# Tuning a nanobody loop against a Hymenobacter lipocalin

The surface this nanobody covered in the models combined an exposed β-strand edge with a patch of aromatic and aliphatic side chains, bordered by acidic residues. It belonged to a lipocalin family protein from Hymenobacter. All structures and binding outcomes described here were computed, not measured.

Target sequence: MNKLFSFAVSLALTGALVSCGDDNNNDPQPTNQTATEKLMAKTWMVTAVTEKEGTKAAVDIFTSEDACFKDNLYKFQASNAFVVDEGKTKCFSASPQTLTGQWSLSNNDQTLSGAVSFTAAPGFVYDVELTGTIEELNQTRLILVDTETVSGVTTVTRTTFTAQ

Starting nanobody: QVQLQESGGGSVQAGGSLRLSCVASGSPFTDFSLDWYRQAPGKQRELVAGIGPDGGTTYGDFVKGRFTISRDNAKNTVYLQMDSLKPEDTAVYYCAATLSVGPIGRVRYWGHGTQVTVSS

Predicted complex (target, then binder):
Amino acid sequence: MNKLFSFAVSLALTGALVSCGDDNNNDPQPTNQTATEKLMAKTWMVTAVTEKEGTKAAVDIFTSEDACFKDNLYKFQASNAFVVDEGKTKCFSASPQTLTGQWSLSNNDQTLSGAVSFTAAPGFVYDVELTGTIEELNQTRLILVDTETVSGVTTVTRTTFTAQ
Amino acid sequence: QVQLQESGGGSVQAGGSLRLSCVASGSPFTDFSLDWYRQAPGKQRELVAGIGPDGGTTYGDFVKGRFTISRDNAKNTVYLQMDSLKPEDTAVYYCAATLSVGPIGRVRYWGHGTQVTVSS
Repeated sequence: MNKLFSFAVSLALTGALVSCGDDNNNDPQPTNQTATEKLMAKTWMVTAVTEKEGTKAAVDIFTSEDACFKDNLYKFQASNAFVVDEGKTKCFSASPQTLTGQWSLSNNDQTLSGAVSFTAAPGFVYDVELTGTIEELNQTRLILVDTETVSGVTTVTRTTFTAQ
Repeated sequence: QVQLQESGGGSVQAGGSLRLSCVASGSPFTDFSLDWYRQAPGKQRELVAGIGPDGGTTYGDFVKGRFTISRDNAKNTVYLQMDSLKPEDTAVYYCAATLSVGPIGRVRYWGHGTQVTVSS
């Protein structure tokens, strides 16, 4: 009565060979994922913002921001829910810990828009809005580029989100 | 907490002029973008004019050339000079102050509005 060990070895080999089609093994996300799938797969944090006015060099406008805004988390959820979590610290004590609004993709998934709005009392509104062309979207980084022209001056804002 | 108070509204004949003022209190004025909006009965609130902290101006397509926005940072006041007024300019005019906060956030404060009525 000694062949039970041979049985276990045979099952392990057969199982491994048959399972070569397993695509849910914690591998990195497939390179053919949609923009929606890539956005929804991660929690995002802003880690850089630059602004280029006209022909001037781009300027960092993120480093000097208050720390309570730098710990915010951004989520793109099912049913187009856009969630902003205020992180460990809130800059406005009256705001809720999470704000929920809507996100969408347009222009063949090349343009991302998202917005939340909170009204604390008559005459005070806190908004978080993002809009831009997706310059980069992968498992670690989302880069949005927004271009606005005011009085003949073109400003390009480049926002980098890092996956958490 | 920022508070905004509009003044200078009233009734005027078509072709006339009005100057609106908006005084801000409770925060550094120089960092705000300042805007005038208007809302006529049954219509959406729409941008009339804006002036940034750097003095850059923007006008709604329908009012560009007739109205002039300006700011006096020493008095914490934004102005809207309205010339060549038309009956279709009849609306409640609102002052708004906007401050960018964080990487993609903003806060906006609204005044209570001042009525402008233009008679034919």

Residues are numbered sequentially along each chain, without an antibody numbering scheme.

The starting design bound through its third hypervariable loop, CDR3, and the framework residue just after it. The backbones of binder Ile104, Arg106, Arg108 and Trp110 hydrogen-bonded to those of target Glu129, Asp127, Val125 and Gly123, respectively, like neighboring strands in a sheet. Binder Val101, Pro103, Ile104, Val107 and Tyr109 covered the hydrophobic patch, while Arg106 formed salt bridges with target Asp127 and Glu129.

## 1. Val101Ile/Tyr109Met

Val101Ile/Tyr109Met left predicted affinity about the same. Ile101 touched target Phe69, Phe92 and Tyr126 as valine had, and Met109 took over the tyrosine's contact with target Phe124. Both replacements were hydrophobic and kept the same partners, which probably explained the tie. The starting design stayed in place.

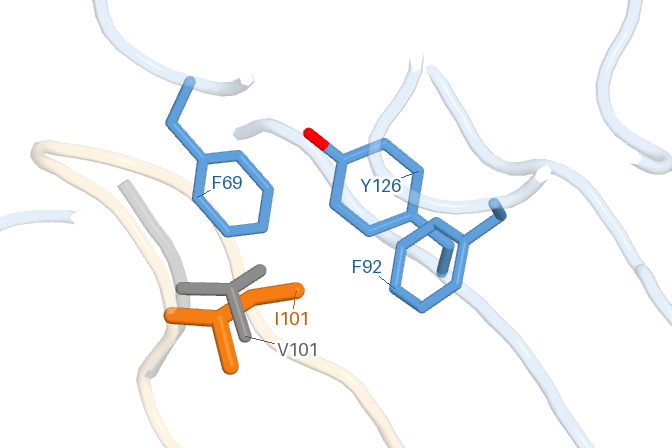
Val101Ile beside target Phe69, Phe92 and Tyr126, with the old side chain in gray, the new one in orange and target residues in blue. Each close-up shows one of several predicted models, with close polar atoms joined by dashes; some don't hold up in repeat predictions, and the text doesn't count them.

## 2. Gly102Asn

Gly102Asn came out far behind in the prediction. The glycine's backbone had hydrogen-bonded to target Glu65, but the mutant could not be placed reliably on the target. Asparagine may have been too bulky for this part of the loop, though there were no dependable contacts to confirm that.

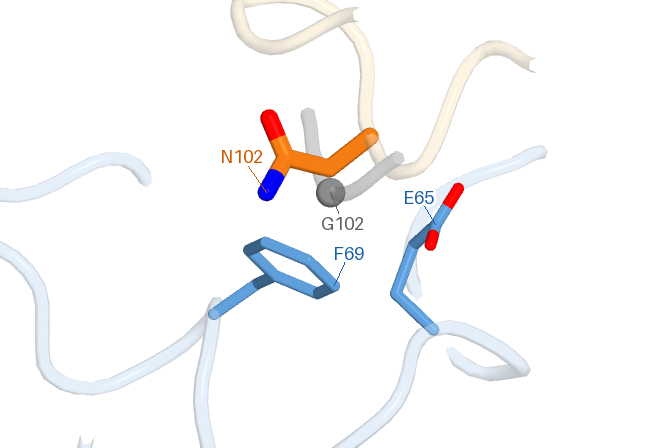
Gly102Asn laid onto the earlier design's pose, near target Glu65 and Phe69.

## 3. Val101Ser/Val107Ile

Val101Ser/Val107Ile produced a large predicted loss, and no convincing complex emerged. Both valines had rested against target Phe92 and Tyr126. A small polar serine seemed a poorer partner for those rings than isoleucine, but this mutant could not separate the two effects.

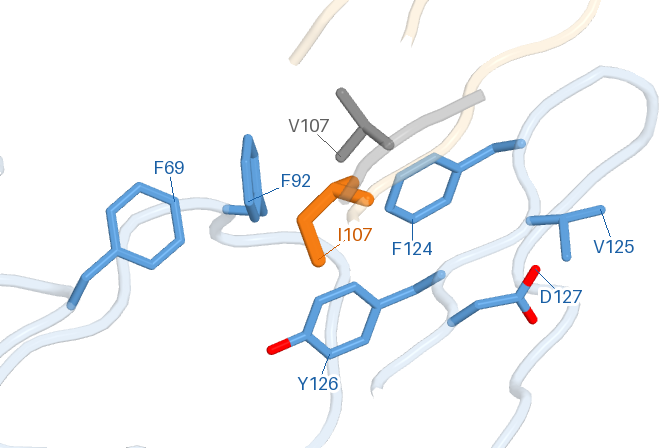
Val107Ile with target Phe69, Phe92 and the stretch from Phe124 to Asp127.

## 4. Val101Ala/Gly102Ser/Arg106Glu

Val101Ala/Gly102Ser/Arg106Glu underperformed in silico. Ala101 still reached target Phe69 and Phe92 but lost Tyr126, and Ser102 traded the hydrogen bond to target Glu65 for contact with Phe69. As the pose shifted, binder Pro103 moved from target Val46 to Val49.

Glu106 kept the backbone bond to target Asp127, but the salt bridges gave way to a close approach of like charges. That repulsion and the smaller side chain at 101 were both plausible costs.

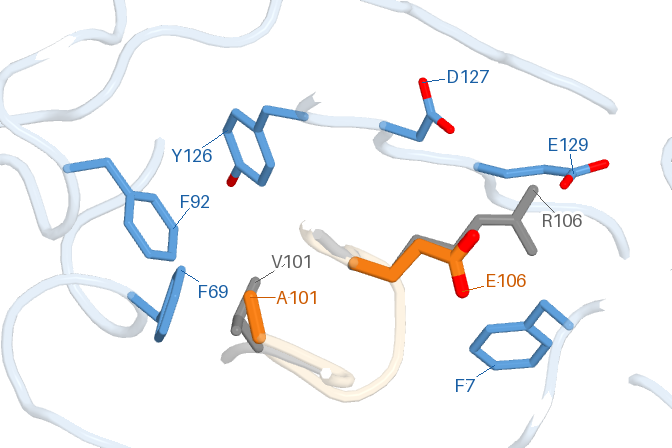
Arg106Glu and Val101Ala among target Phe69, Phe92, Tyr126, Asp127 and Glu129.

## 5. Val101Gly/Gly105Asp/Arg106Gly

With Val101Gly/Gly105Asp/Arg106Gly, predicted affinity was far lower. Gly105 had only grazed target Tyr126, Asp127 and Val128, and the binding mode was too uncertain to show what aspartate did there. The new glycines removed a hydrophobic side chain and the salt bridges, and may also have made the loop too floppy.

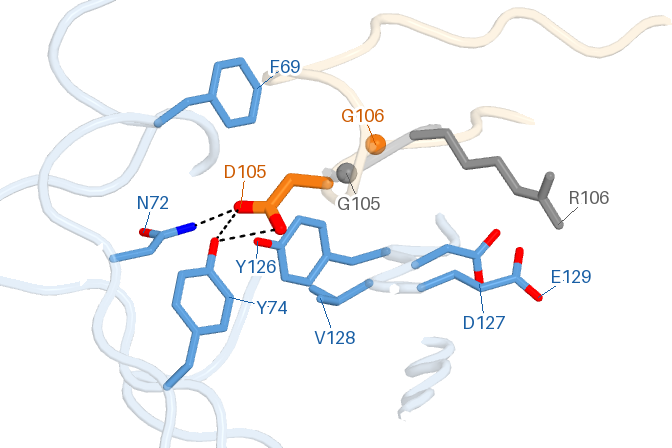
Arg106Gly and Gly105Asp near target Phe69 and the strand from Tyr126 to Glu129.

## 6. Val101Phe/Arg106Glu/Val107Thr

Val101Phe/Arg106Glu/Val107Thr fell far behind in the prediction, with no trustworthy pose. It put a large ring where a valine had fitted, an acid where arginine had paired with target Asp127 and Glu129, and a hydroxyl where Val107 had met target aromatics. Any of these could have contributed.

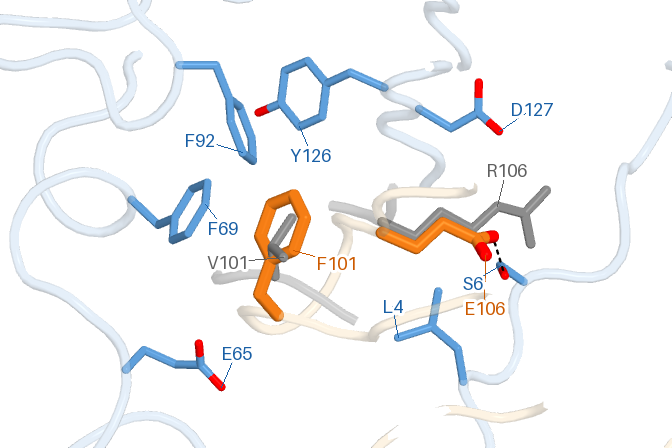
Arg106Glu and Val101Phe with target Phe69, Phe92, Tyr126 and Asp127.

## 7. Val101Lys/Pro103Phe/Tyr109Glu

Val101Lys/Pro103Phe/Tyr109Glu was a predicted loss, and its placement on the target was uncertain. Charged residues replaced two side chains that had lain against aromatic rings, probably a poor exchange. Phenylalanine also removed the rigid proline that had nestled against target Val46, Phe62 and Phe69. The starting sequence remained the best design so far.

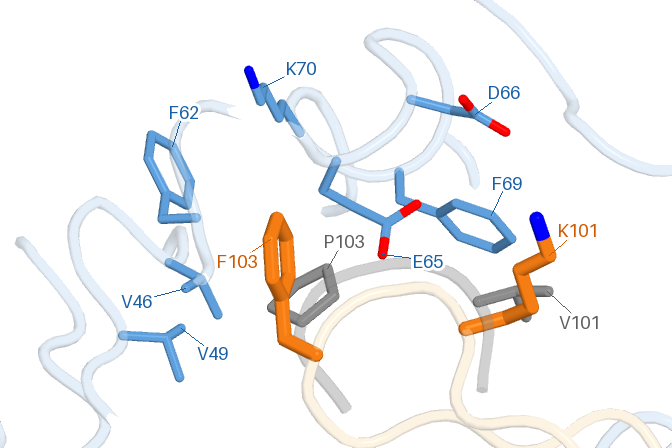
Pro103Phe and Val101Lys near target Val46, Val49, Phe62, Glu65 and Phe69.

## 8. Gly102Ser/Arg108Glu

Gly102Ser/Arg108Glu outperformed the starting design in silico and became the best design so far. Ser102 gave up the bond to target Glu65 and leaned on Phe69. Glu108 kept the backbone bond to target Val125 and added packing against that residue, despite sitting near the like-charged Asp127.

The pose shifted too. Binder Pro103 left target Val46 and Phe62 for Val49, Ile61 and Glu65, and Val101 lost target Tyr126. The new packing may have outweighed the repulsion, but neither substitution was tested alone.

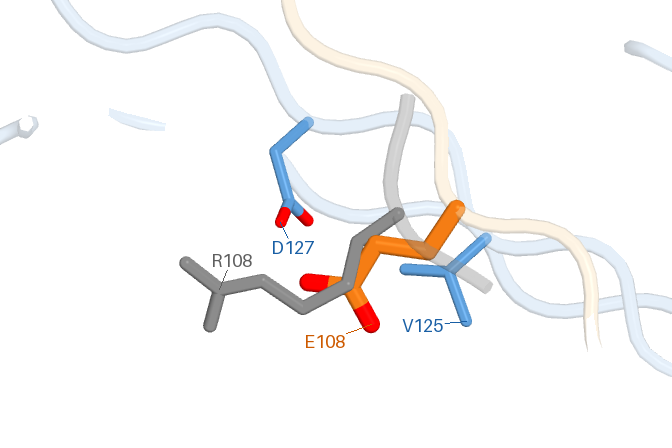
Arg108Glu beside target Val125 and Asp127.

## 9. Ser102Glu/Arg106Ile/Tyr109Asn

Predicted affinity dropped steeply with Ser102Glu/Arg106Ile/Tyr109Asn, and the complex was poorly defined. In the parent, Arg106 had formed a salt bridge with target Asp127 and touched Phe5 and Phe7. Isoleucine could not supply that charge, Asn109 offered little to target Phe124, and Glu102 brought a longer, acidic side chain toward target Glu65. Their separate effects were unknown.

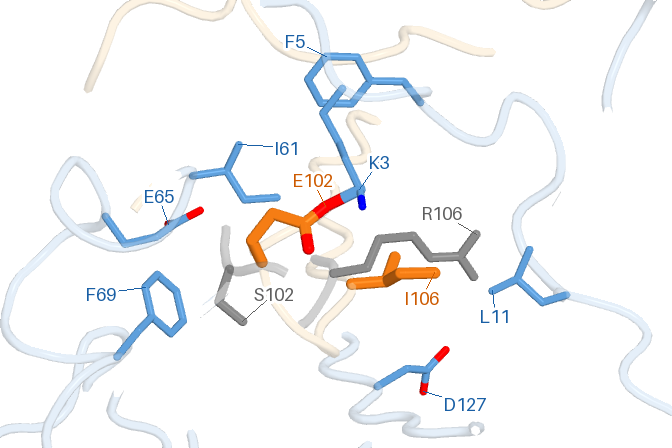
Arg106Ile and Ser102Glu with target Phe5, Ile61, Glu65, Phe69 and Asp127.

## 10. Ser33Gly/Val101Leu/Tyr109Phe

Ser33Gly/Val101Leu/Tyr109Phe came out behind in the prediction. Binder position 33, in CDR1, made no persistent contact either way. Leu101 kept target Phe69 but lost Phe92, which Phe109 now touched along with Phe124.

In the shifted pose, binder Gln1 hydrogen-bonded to target Ser93, and Ser102 left target Phe69 to bond with the backbone of Ile61. Binder Pro103 lost target Ile61 and Glu65. The new contacts apparently did not make up for the looser packing.

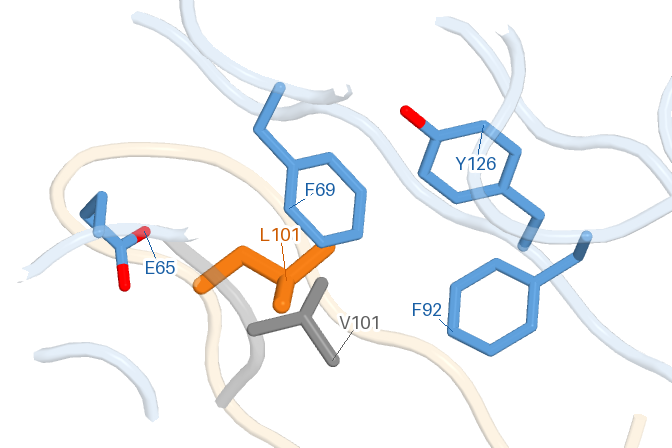
Val101Leu near target Glu65, Phe69, Phe92 and Tyr126.

## 11. Arg106Tyr/Glu108Lys

Arg106Tyr/Glu108Lys underperformed by a wide margin in silico and gave no reliable binding mode. Tyrosine removed the salt bridge to target Asp127, while lysine replaced the glutamate that had lain against target Val125. A positive charge near Asp127 might have looked attractive, but it did not rescue this pair.

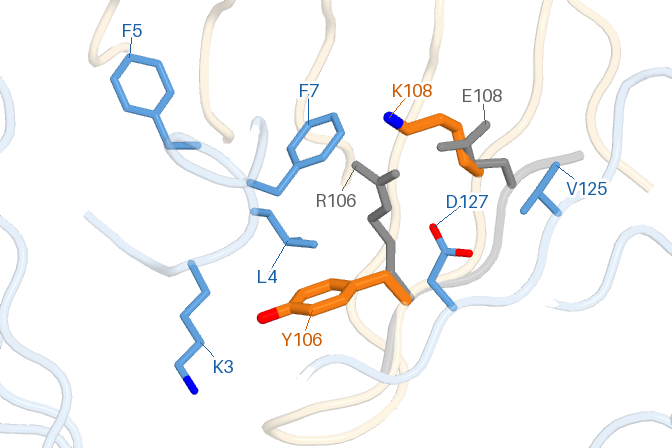
Arg106Tyr and Glu108Lys with target Phe5, Phe7, Val125 and Asp127.

## 12. Gly52Val

Gly52Val made no clear difference to predicted affinity and was not kept. Neither residue at this CDR2 position held a lasting contact with the target, so the added side chain probably had nothing to grip.

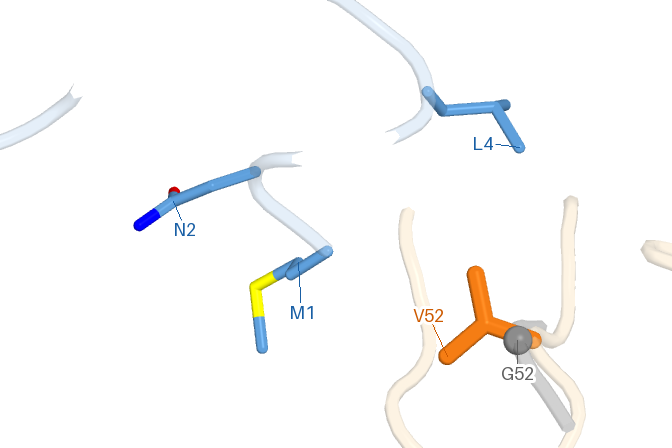
Gly52Val with target Met1, Asn2 and Leu4.

## 13. Gly105Asp

Gly105Asp came out ahead in the prediction and was carried forward. Where glycine had only brushed the target, aspartate fitted against target Phe69 and Tyr126 and hydrogen-bonded to the tyrosine. The pose adjusted, giving binder Arg106 a salt bridge to target Glu129, while Val101 lost target Phe92 and Val107 lost target Tyr126.

This gain belonged to one substitution, and likely came from filling unused space with a hydrogen-bonding group. It also suggested that the loss in mutant 5 owed more to the accompanying glycines, although the parent had differed.

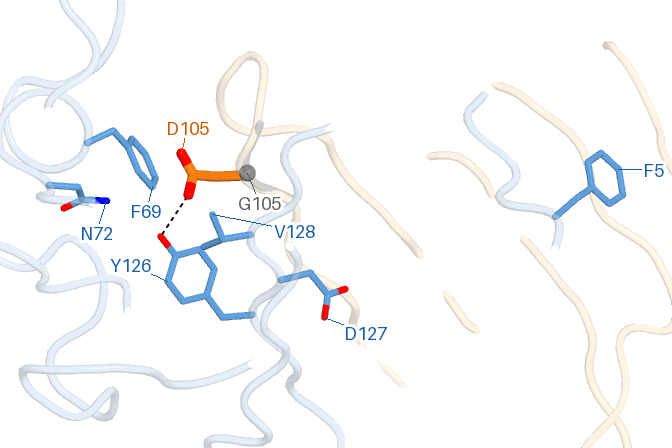
Gly105Asp among target Phe69, Asn72, Tyr126, Asp127 and Val128.

## 14. Ser100Arg/Val101Ile/Ile104Leu

Ser100Arg/Val101Ile/Ile104Leu delivered a predicted gain and became the best design so far. Serine had made no lasting contact, and Arg100 only skimmed target Glu51 and Ile61. With another shift in pose, Ile101 reached target Phe92 as well as Phe69.

Leu104 kept target Tyr74 and the backbone bond to Glu129, but exchanged packing against Val128, Glu129 and Leu130 for Val46 and Phe161. A better hydrophobic fit was a reasonable explanation, though no single substitution could claim it.

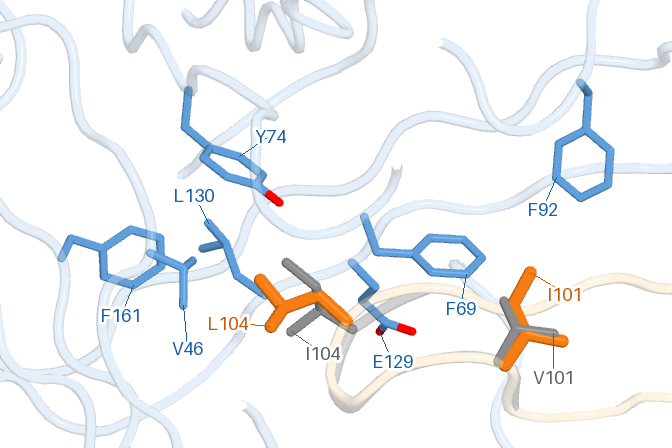
Ile104Leu and Val101Ile with target Val46, Phe69, Tyr74, Phe92 and Phe161.

## 15. Val107Ile

Val107Ile finished level in the prediction and was not adopted. Isoleucine met target Phe92 and Phe124 just as valine had. Its harmlessness here pointed to Val101Ser as the likelier problem in mutant 3.

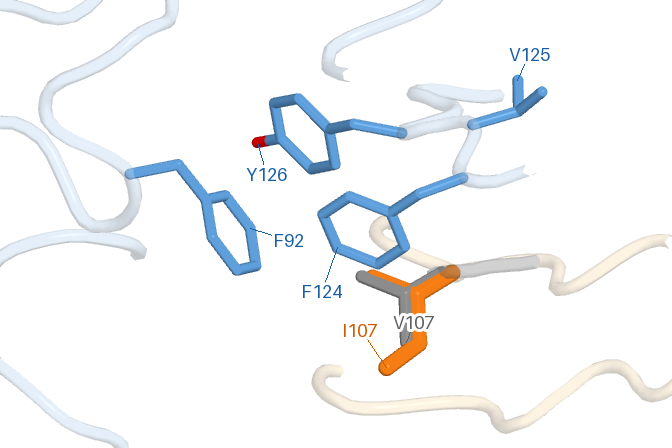
Val107Ile beside target Phe92, Phe124, Val125 and Tyr126.

## 16. Arg106Tyr/Val107Ile

Predicted affinity was essentially unchanged by Arg106Tyr/Val107Ile, and neither substitution was kept. Ile107 again retained its partners, while Tyr106 preserved the backbone bond to target Asp127 and touched target Leu4.

In this parent, Arg106 no longer held a steady salt bridge, which may explain why it could be replaced. The contrast with mutant 11 could have reflected either that change or the lysine at 108.

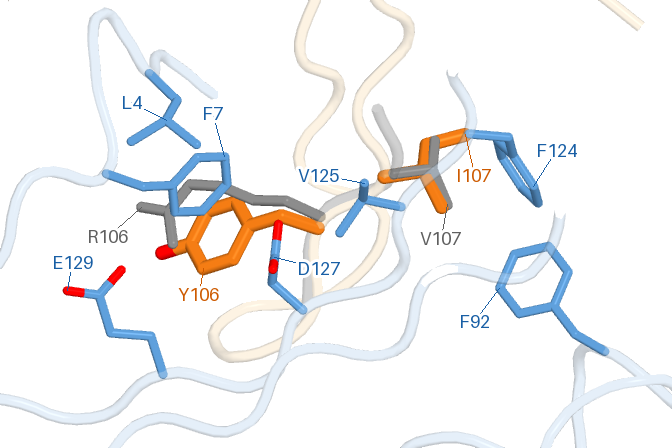
Arg106Tyr and Val107Ile with target Leu4, Phe92, Phe124, Val125 and Asp127.

## What this target wants from a binder

The best design overall was mutant 14, carrying Ser100Arg/Val101Ile/Gly102Ser/Ile104Leu/Gly105Asp/Arg108Glu. It came out far ahead of the start in the prediction, with a confidently modelled interface.

Final nanobody: QVQLQESGGGSVQAGGSLRLSCVASGSPFTDFSLDWYRQAPGKQRELVAGIGPDGGTTYGDFVKGRFTISRDNAKNTVYLQMDSLKPEDTAVYYCAATLRISPLDRVEYWGHGTQVTVSS

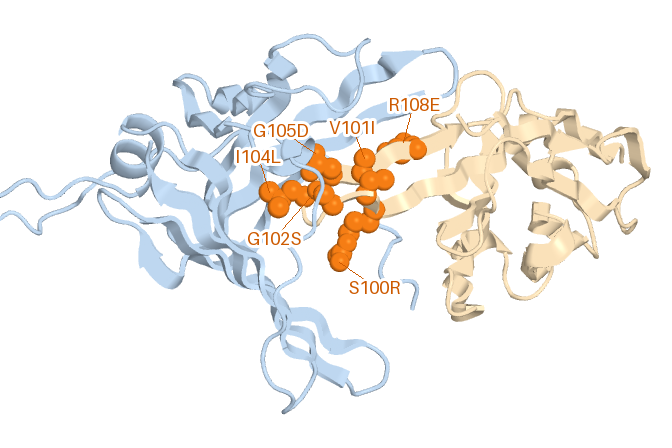
The final complex, with the target in pale blue, the binder in pale orange and side chains that differ from the start as orange spheres.

The predictions favored a CDR3 that paired with the target's strand from Gly123 to Glu129, through the backbones of binder positions 104, 106, 108 and 110. Around that pairing, they favored hydrophobic side chains: isoleucine or valine at 101 for target Phe69 and Phe92, proline at 103, and leucine at 104 for target Val46, Tyr74 and Phe161. Valine or isoleucine suited 107, and a sizable residue such as tyrosine or methionine at 109 covered target Phe124.

Among polar residues, aspartate at 105 had the clearest support, hydrogen-bonding to target Tyr126. Serine at 102 and glutamate at 108 were favored as a pair. Arginine at 106 appeared useful while it formed salt bridges, but tyrosine was tolerated once those had gone.

The predictions argued against asparagine at 102. More tentatively, since these changes came in combinations, they disfavored shrinking 101 or giving it a ring, placing polar or charged residues at 101, 107 or 109, and putting an acid at 106 next to target Asp127.